# Substitutions in a minibinder against a Rieske domain protein

The target is a Rieske 2Fe-2S domain-containing protein from Gammaproteobacteria, and the sequence shown may be one domain of it.

Target sequence: MTIICSIADLSEGQPKIIEVAGMGSLIVLLKRGQTQVFKNRCPHANARLNADSDNILAYDEYHIYCQLHGAQFDPYTGQCVLGPCRGQGLTRLSSAVEKGLVVLKDFDQPDIV

Starting minibinder, 86 residues: GLVPDKPMEMNVQYDKERNVFPIFLWLYIEEDDTEEEIEEIDRILKEAGEELAEFLLRNNPDIESIELTAPSPGVGRLRIRLRRKR

Here is the predicted structure of the unmutated complex.
Amino acid sequence: MTIICSIADLSEGQPKIIEVAGMGSLIVLLKRGQTQVFKNRCPHANARLNADSDNILAYDEYHIYCQLHGAQFDPYTGQCVLGPCRGQGLTRLSSAVEKGLVVLKDFDQPDIV
Amino acid sequence: GLVPDKPMEMNVQYDKERNVFPIFLWLYIEEDDTEEEIEEIDRILKEAGEELAEFLLRNNPDIESIELTAPSPGVGRLRIRLRRKR
């Protein structure tokens, strides 16, 4: 179990970039009482989404977007909904909130079918 | 055919903290596109971006500057900085 952050560090609907030892750069999002964790890697260019700044919330205040090439991703699933990423998406990691902490689950390493 | 029509698509964003509008333009690159075809795609995007930048600057006095870049093949980006209001 890897601790990512306190839920108190998150603002509703605002994605946060967090560096986690052994896991690299992650995106953490609190939305409607749920937390989602994604790898901070844009599938089209295999680059971090925060190319210019750490604010990767799209102008519609709903989607996550890549600052390098403008792709937008669903905040719950990570699926690409706009941009040159054709049916790809962010890699979502299994997470939970335990005692106010956002944590990764132990078996979200090798993916599996 | 269906593949020769490569629609140009666009996404407009706003960076409130920096008062910048990034506009992204892209064309799709296919796995079998040649190097020459990709170069033509990037030329089309550059020309479209330059025309858009010229139009915006001419018609919007609140724009301080526009930077046009090509962050990856098949993608163009304009970064439109607005003048501060005060």
């Amino acid at each position: 179990m890897t601790i990512i952050c306190s839920i108190a560090d998150l603002s509703e609907g605002q994605p946060k970039i967090i560096e986690v030892a052994g896991m690299g750069s992650l995106i953490v999002l609190l939305k409607r009482g749920q937390t989602q964790v994604f790898k901070n890697r844009c599938p089209h260019a295999n680059a971090r989404l925060n190319a210019d700044s750490d604010n990767i919330l799209a102008y519609d205040e709903y989607h996550i977007y890549c600052q390098l090439h403008g792709a937008q991703f669903d905040p719950y699933t990570g699926q690409c909904v706009l941009g040159p990423c054709r049916g790809q998406g962010l890699t979502r990691l299994s997470s939970a909130v335990e005692k106010g902490l956002v944590v990764l689950k132990d078996f979200d390493q090798p993916d599996i079918v | 055919g269906l593949v020769p029509d490569k629609p140009m698509e666009m996404n407009v964003q706003y960076d409130k903290e920096r008062n910048v509008f990034p506009i992204f333009l892209w064309l799709y690159i296919e796995e079998d596109d040649t190097e020459e075809e990709i170069e033509e795609i990037d030329r089309i995007l550059k020309e479209a971006g330059e025309e858009l930048a010229e139009f915006l600057l001419r018609n919007n006095p609140d724009i301080e500057s526009i930077e046009l870049t090509a962050p990856s093949p098949g993608v163009g980006r304009l970064r439109i900085r607005l003048r501060r209001k005060r």

The target's site centers on the strands and loop from Y65 to Q72. Around them lie acidic D52, polar S53 and N55, aromatic Y59, and a nonpolar stretch from L82 to P84 near R86.

All structures and binding effects here are computed rather than measured, and may be mistaken. Each trial alters the incumbent, the best design so far, and its substitutions are kept only if they improve on it.

## Trial 1: L2P and G76A

L to P at position 2 with G to A at position 76 gives a predicted gain, and both enter the incumbent. Neither position holds a steady target contact before or after, so contacts do not explain the result. Proline may stiffen its loop, and alanine may suit strand 4 better than flexible glycine.

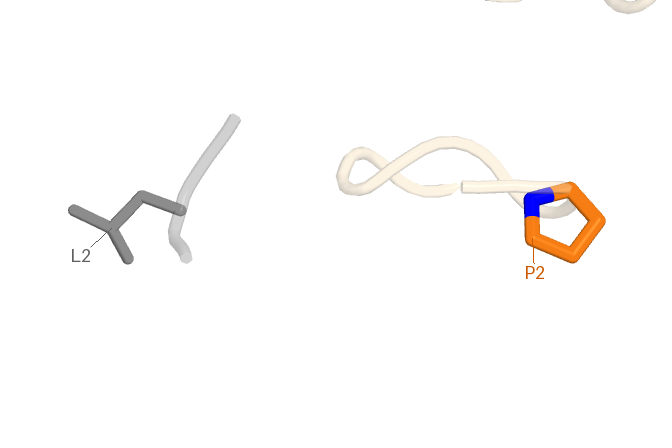
L2P and G76A with the old binder overlaid on the new pose, old side chains gray and new ones orange; target residues, blue in close-ups, are too distant to appear here. These views use one predicted model apiece and draw its polar contacts as dashes; the discussion ignores those that don't recur across predictions.

## Trial 2: Y14Q and D15I

Y to Q at position 14 with D to I at position 15 is strongly disfavored by the calculation. On strand 1, glutamine still lies against target Y59, and isoleucine, like aspartate, only grazes the target. Binder W26 gains a hydrogen bond, but binder N11 loses its hold on target G70, Q72 and L82, suggesting a disturbance along the strand.

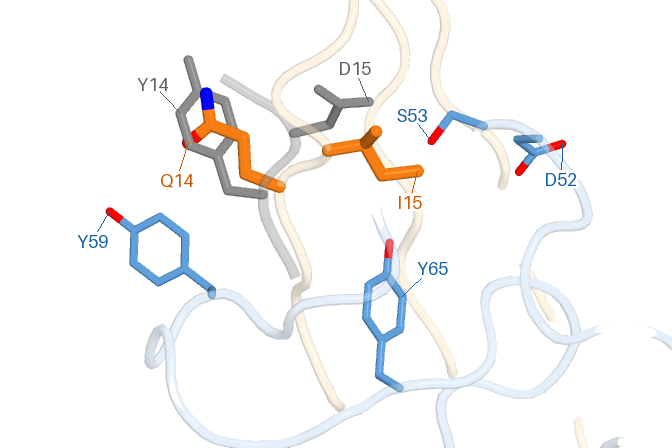
Y14Q and D15I with target D52, S53, Y59 and Y65.

## Trial 3: Q13L and F24Y

With Q to L at position 13 and F to Y at position 24, predicted affinity is much lower. In the incumbent, Q13 hydrogen-bonds to target Q72 and the Y59 backbone, while F24 covers the center of the site. The variant cannot be placed reliably. Losing the amide or burying a new hydroxyl could each be responsible.

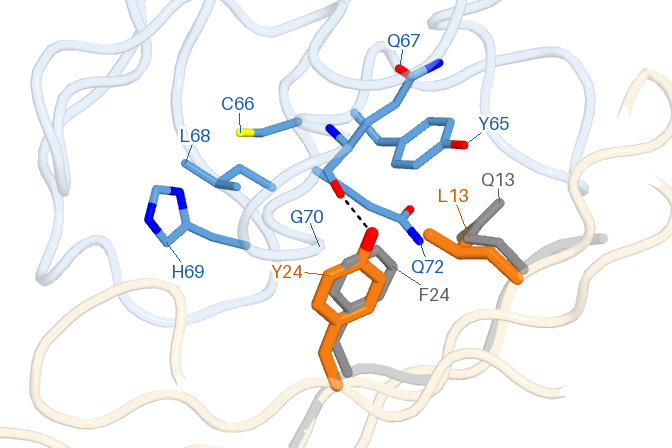
Q13L and F24Y with target Y65 through G70 and Q72.

## Trial 4: Y14F and F24M

Y to F at position 14 with F to M at position 24 brings a large predicted loss. The original rings rest on target Y59 and the central segment, respectively. No dependable binding geometry emerges for the variant, and this trial alone cannot separate the two substitutions.

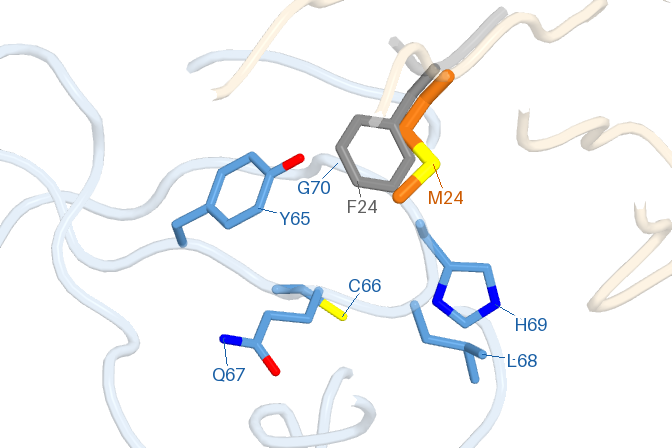
F24M with target Y65 through G70.

## Trial 5: R18K and Y28E

R to K at position 18 with Y to E at position 28, both in loops, is disfavored. Lysine keeps contact with target S53 but lacks arginine's hydrogen bond. Y28 lies against target P84 and R86 and bonds to the G83 backbone, whereas glutamate only brushes P84 and R86. Despite the opposite charges, no salt bridge to R86 forms.

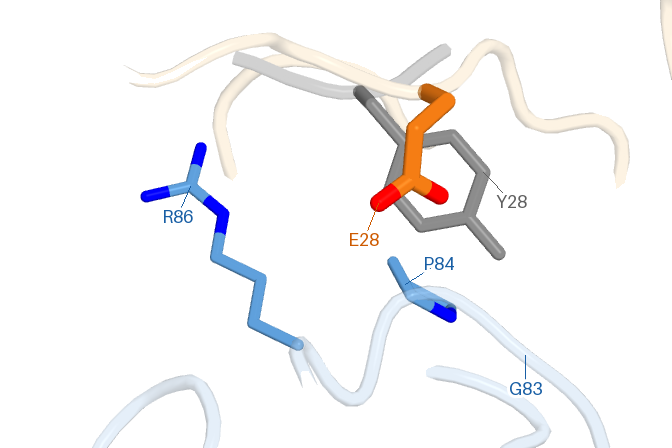
Y28E with target G83, P84 and R86.

## Trial 6: Y14F

Y to F at position 14, now alone, leaves predicted affinity much lower. The ring still meets target Y59, while binder Q13 loses its hydrogen bond to target Q72. The hydroxyl appears to matter, but it has no evident target partner, so the contacts hardly explain the size of the effect.

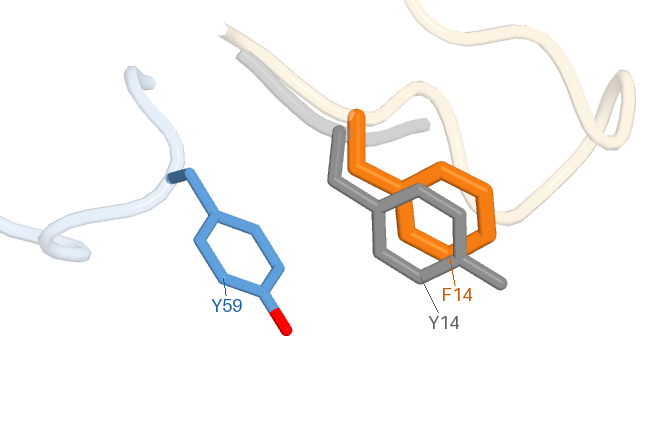
Y14F with target Y59.

## Trial 7: N11M

N to M at position 11 produces a predicted loss. This strand 1 asparagine hydrogen-bonds to target Q72 and the G70 backbone and touches L82. Methionine merely rests on G70, and binder Q13 also releases Q72. A short amide seems better matched to these polar groups than a long nonpolar chain.

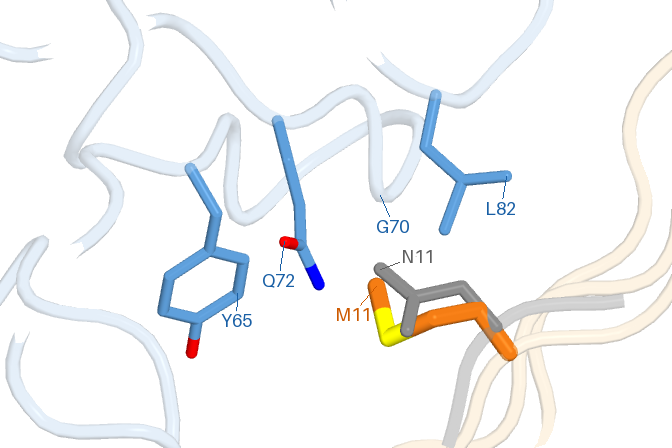
N11M with target Y65, G70, Q72 and L82.

## Trial 8: D15Q and P71Y

D to Q at position 15 with P to Y at position 71 is disfavored by the calculation. Glutamine reaches farther than aspartate and bonds to the target N55 backbone. In the loop, tyrosine keeps proline's contact with target L68 but not H69. Binder N11 and Q13 also lose contacts, which may outweigh the new bond.

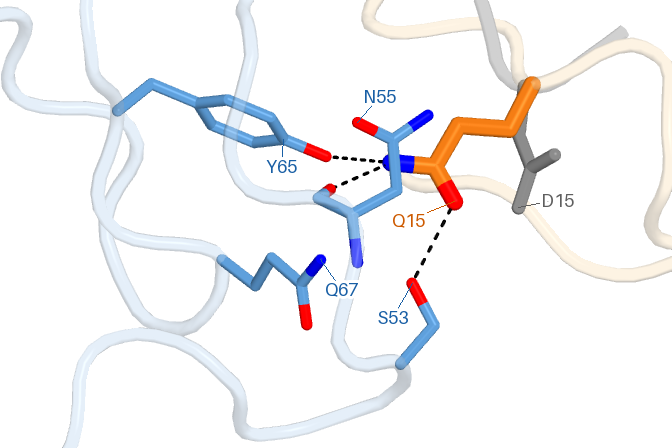
D15Q with target S53, N55, Y65 and Q67.

## Trial 9: D15I

D to I at position 15 by itself causes a large predicted loss. Where aspartate skims target S53, isoleucine presses against D52 and Q67, and binder E17 picks up target N55. However, binder N11 and Q13 both lose their bonds to target Q72. A branched hydrocarbon may fit poorly among polar neighbors and shift the strand.

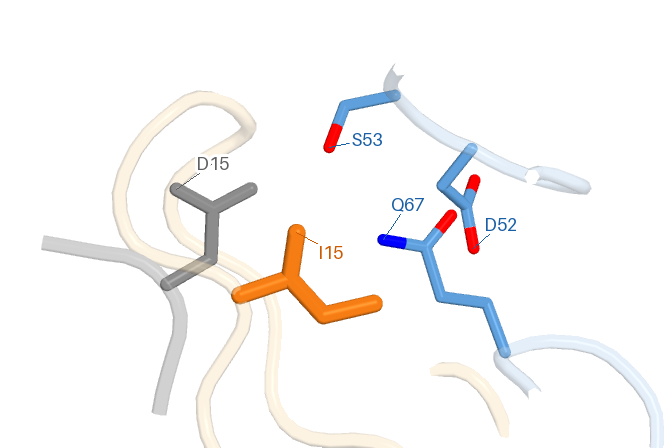
D15I with target D52, S53 and Q67.

## Trial 10: I29V and V75A

After I to V at position 29 and V to A at position 75, predicted affinity is lower. Loop position 29 gains only a glancing contact with target R86. On strand 4, alanine gives up valine's packing against target H69 and P84, plausibly because it is too short. Binder R18 and W26 gain contacts while N11 and Q13 lose some.

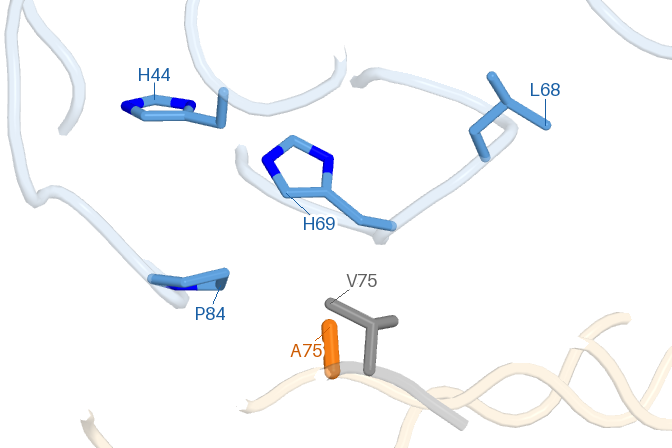
V75A with target H44, L68, H69 and P84.

## Trial 11: F24M

F to M at position 24 alone is strongly disfavored. From strand 2, phenylalanine spans target Y65, Q67, L68, H69 and G70; with methionine, the binder's placement becomes uncertain. Hydrophobicity is apparently insufficient here, and a flat, rigid ring may be what seats the binder.

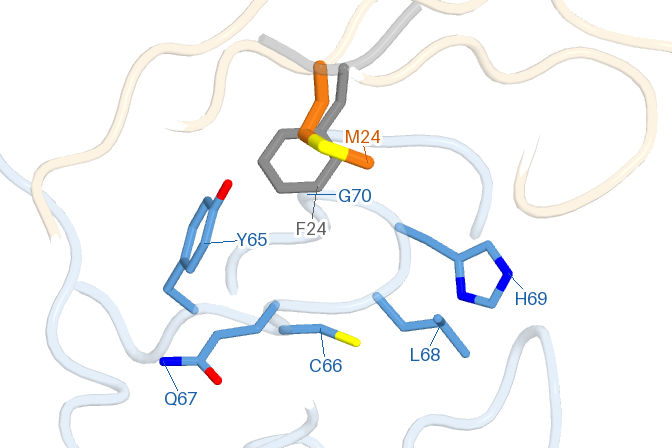
F24M with target Y65 through G70.

## Trial 12: P22R

P to R at position 22 is favored by the calculation and joins the incumbent. Proline has no lasting target contact, whereas arginine lies along target D52 and Q67, forms a salt bridge with D52 and hydrogen-bonds to Y65. Binder D15, R77 and R79 also gain contacts. Charge pairing probably helps, and removing proline may also regularize strand 2.

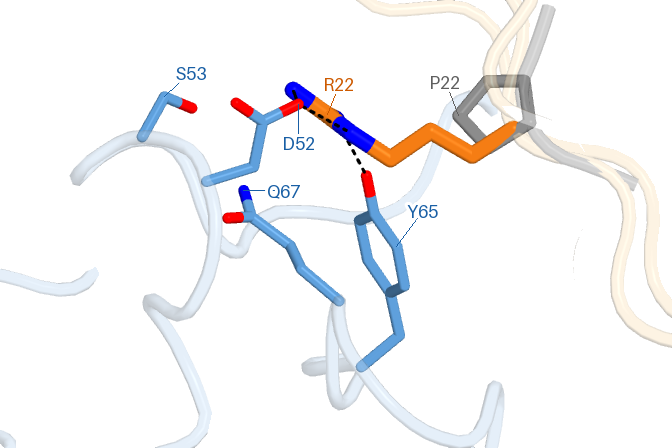
P22R with target D52, S53, Y65 and Q67.

## Trial 13: S72D

S to D at position 72 leaves predicted affinity about level with the new incumbent, which stays. The loop serine hydrogen-bonds to target H44 and H69. Aspartate keeps only the H69 bond but also packs against that residue, apparently an even exchange.

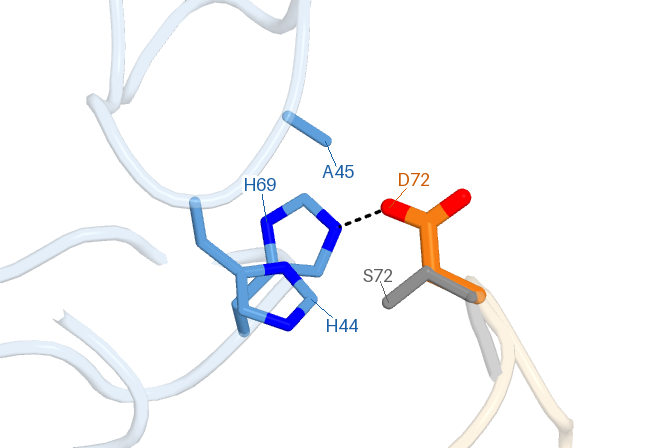
S72D with target H44, A45 and H69.

## Trial 14: V75S and R79H

V to S at position 75 with R to H at position 79 is roughly neutral in the calculation and is not kept. Valine's packing on target H69 fades to a light touch, and histidine stays against target D52 without arginine's salt bridge. That bridge may be dispensable because binder R22 and R77 still pair with D52.

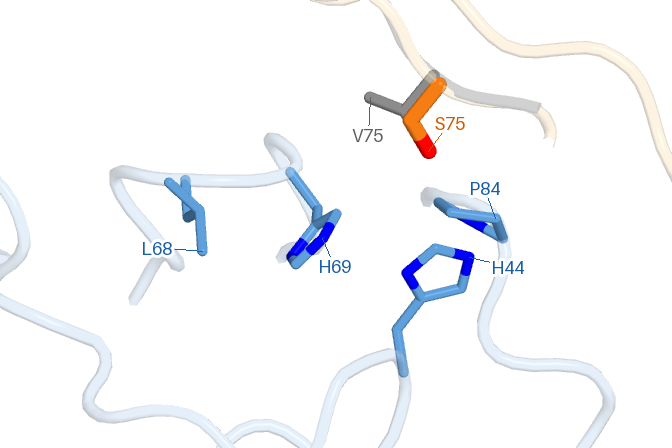
V75S with target H44, L68, H69 and P84.

## Trial 15: R22K

R to K at position 22 gives a large predicted loss. Lysine retains the salt bridge to target D52 and the bond to Y65, but not the packing on D52 and Q67. Binder N11 and Q13 also let go of target Q72. With charge conserved, the likely difference is arginine's broad, flat guanidinium group.

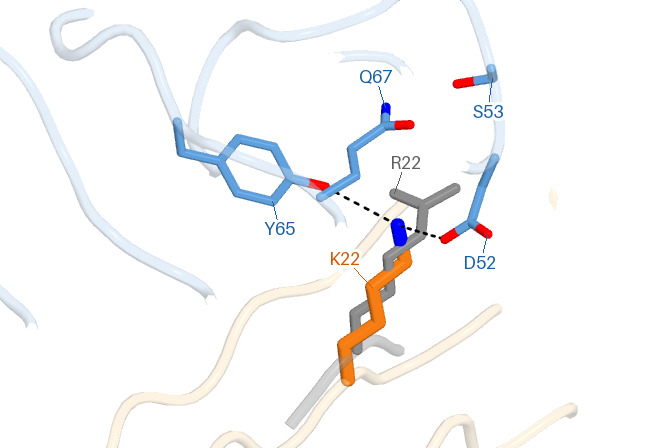
R22K with target D52, S53, Y65 and Q67.

## Trial 16: E17K and F55E

E to K at position 17 with F to E at position 55 lowers predicted affinity. The contacts explain little: loop position 17 loses a faint touch on target N55, and binder position 55, in helix 1, has no steady target contact either way. Replacing its ring with a charge might destabilize the binder's own fold.

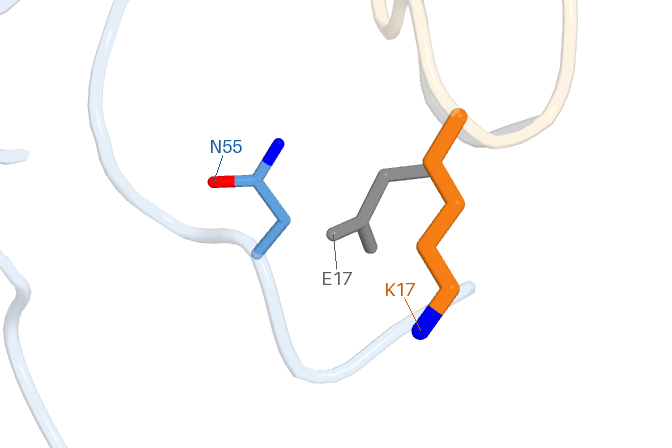
E17K with target N55.

## Trial 17: I29W and R77W

I to W at position 29 with R to W at position 77 is heavily disfavored. Position 29 trades a backbone hydrogen bond to target R86 for packing. Position 77, on strand 4, bonds to the target L68 backbone instead of Q67 and forfeits its salt bridge with D52, which a neutral indole cannot supply. Binder W26 and Y28 gain contacts, but N11 and Q13 lose some.

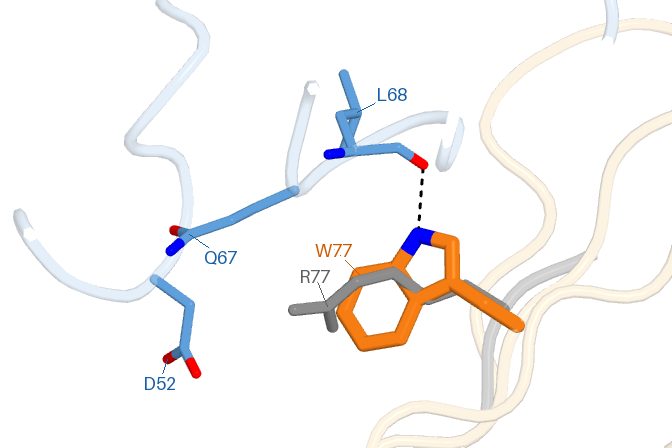
R77W with target D52, Q67 and L68.

## Trial 18: R18Y and R22Y

R to Y at both positions 18 and 22 yields a predicted loss. Y18 preserves the packing on target S53. Y22 hydrogen-bonds to target D52 but lacks arginine's salt bridge, packing and bond to Y65. Position 22 is thus the likelier cause, though it is not isolated here.

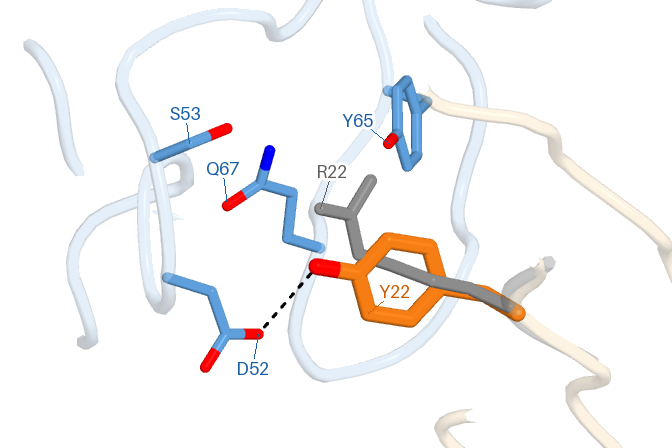
R22Y with target D52, S53, Y65 and Q67.

## Trial 19: R18E and S72P

R to E at position 18 with S to P at position 72 leaves predicted affinity essentially unchanged, and the incumbent stands. Glutamate replaces packing on target S53 with a hydrogen bond. Proline loses serine's bonds to target H44 and H69, but the binder P73 backbone takes up H44 and binder V75 meets target P84. These gains may offset hydrogen bonds lost by binder N11 and Q13.

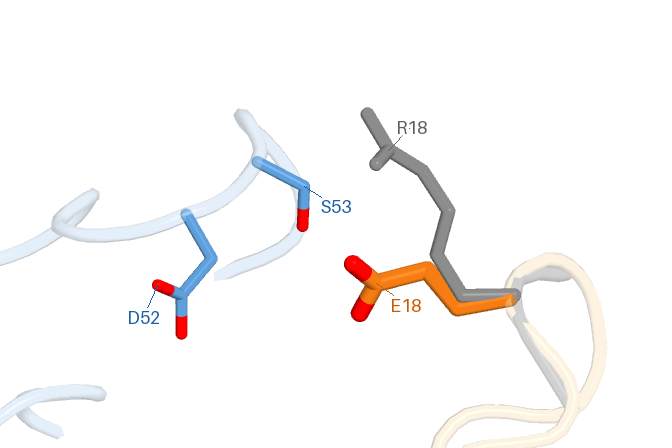
R18E with target D52 and S53.

## What the target wants from a binder

The best design is the incumbent from trial 12, strongly favored over the start by the calculation. It carries L to P at position 2, P to R at position 22 and G to A at position 76, and its interface is modelled with confidence.

Final sequence: GPVPDKPMEMNVQYDKERNVFRIFLWLYIEEDDTEEEIEEIDRILKEAGEELAEFLLRNNPDIESIELTAPSPGVARLRIRLRRKR

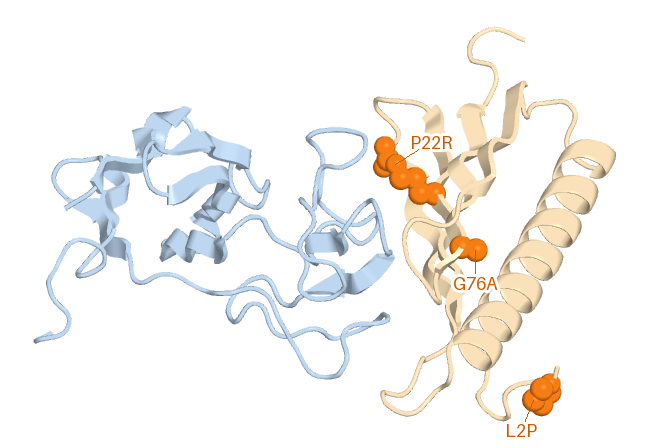
The final complex, target pale blue and binder pale orange, with side chains that differ from the start as orange spheres.

The predictions favor a phenylalanine ring at binder position 24 over the target's central segment, flanked by W26, never varied, on target L82 to P84. They favor arginine at position 22 to supply both charge and packing at target D52, probably supported by binder R77. On strand 1 they prefer a short amide at 11, tyrosine at 14 and aspartate at 15; the case for glutamine at 13 rests on its contacts and a paired trial. Binder positions 18, 72, 75 and 79 tolerate some substitutions.

The calculation disfavors the nonpolar replacements tried at binder positions 11 and 15, and three that look conservative: phenylalanine at 14, lysine at 22 and methionine at 24. At these last positions, keeping aromaticity, charge or hydrophobicity alone does not preserve predicted affinity.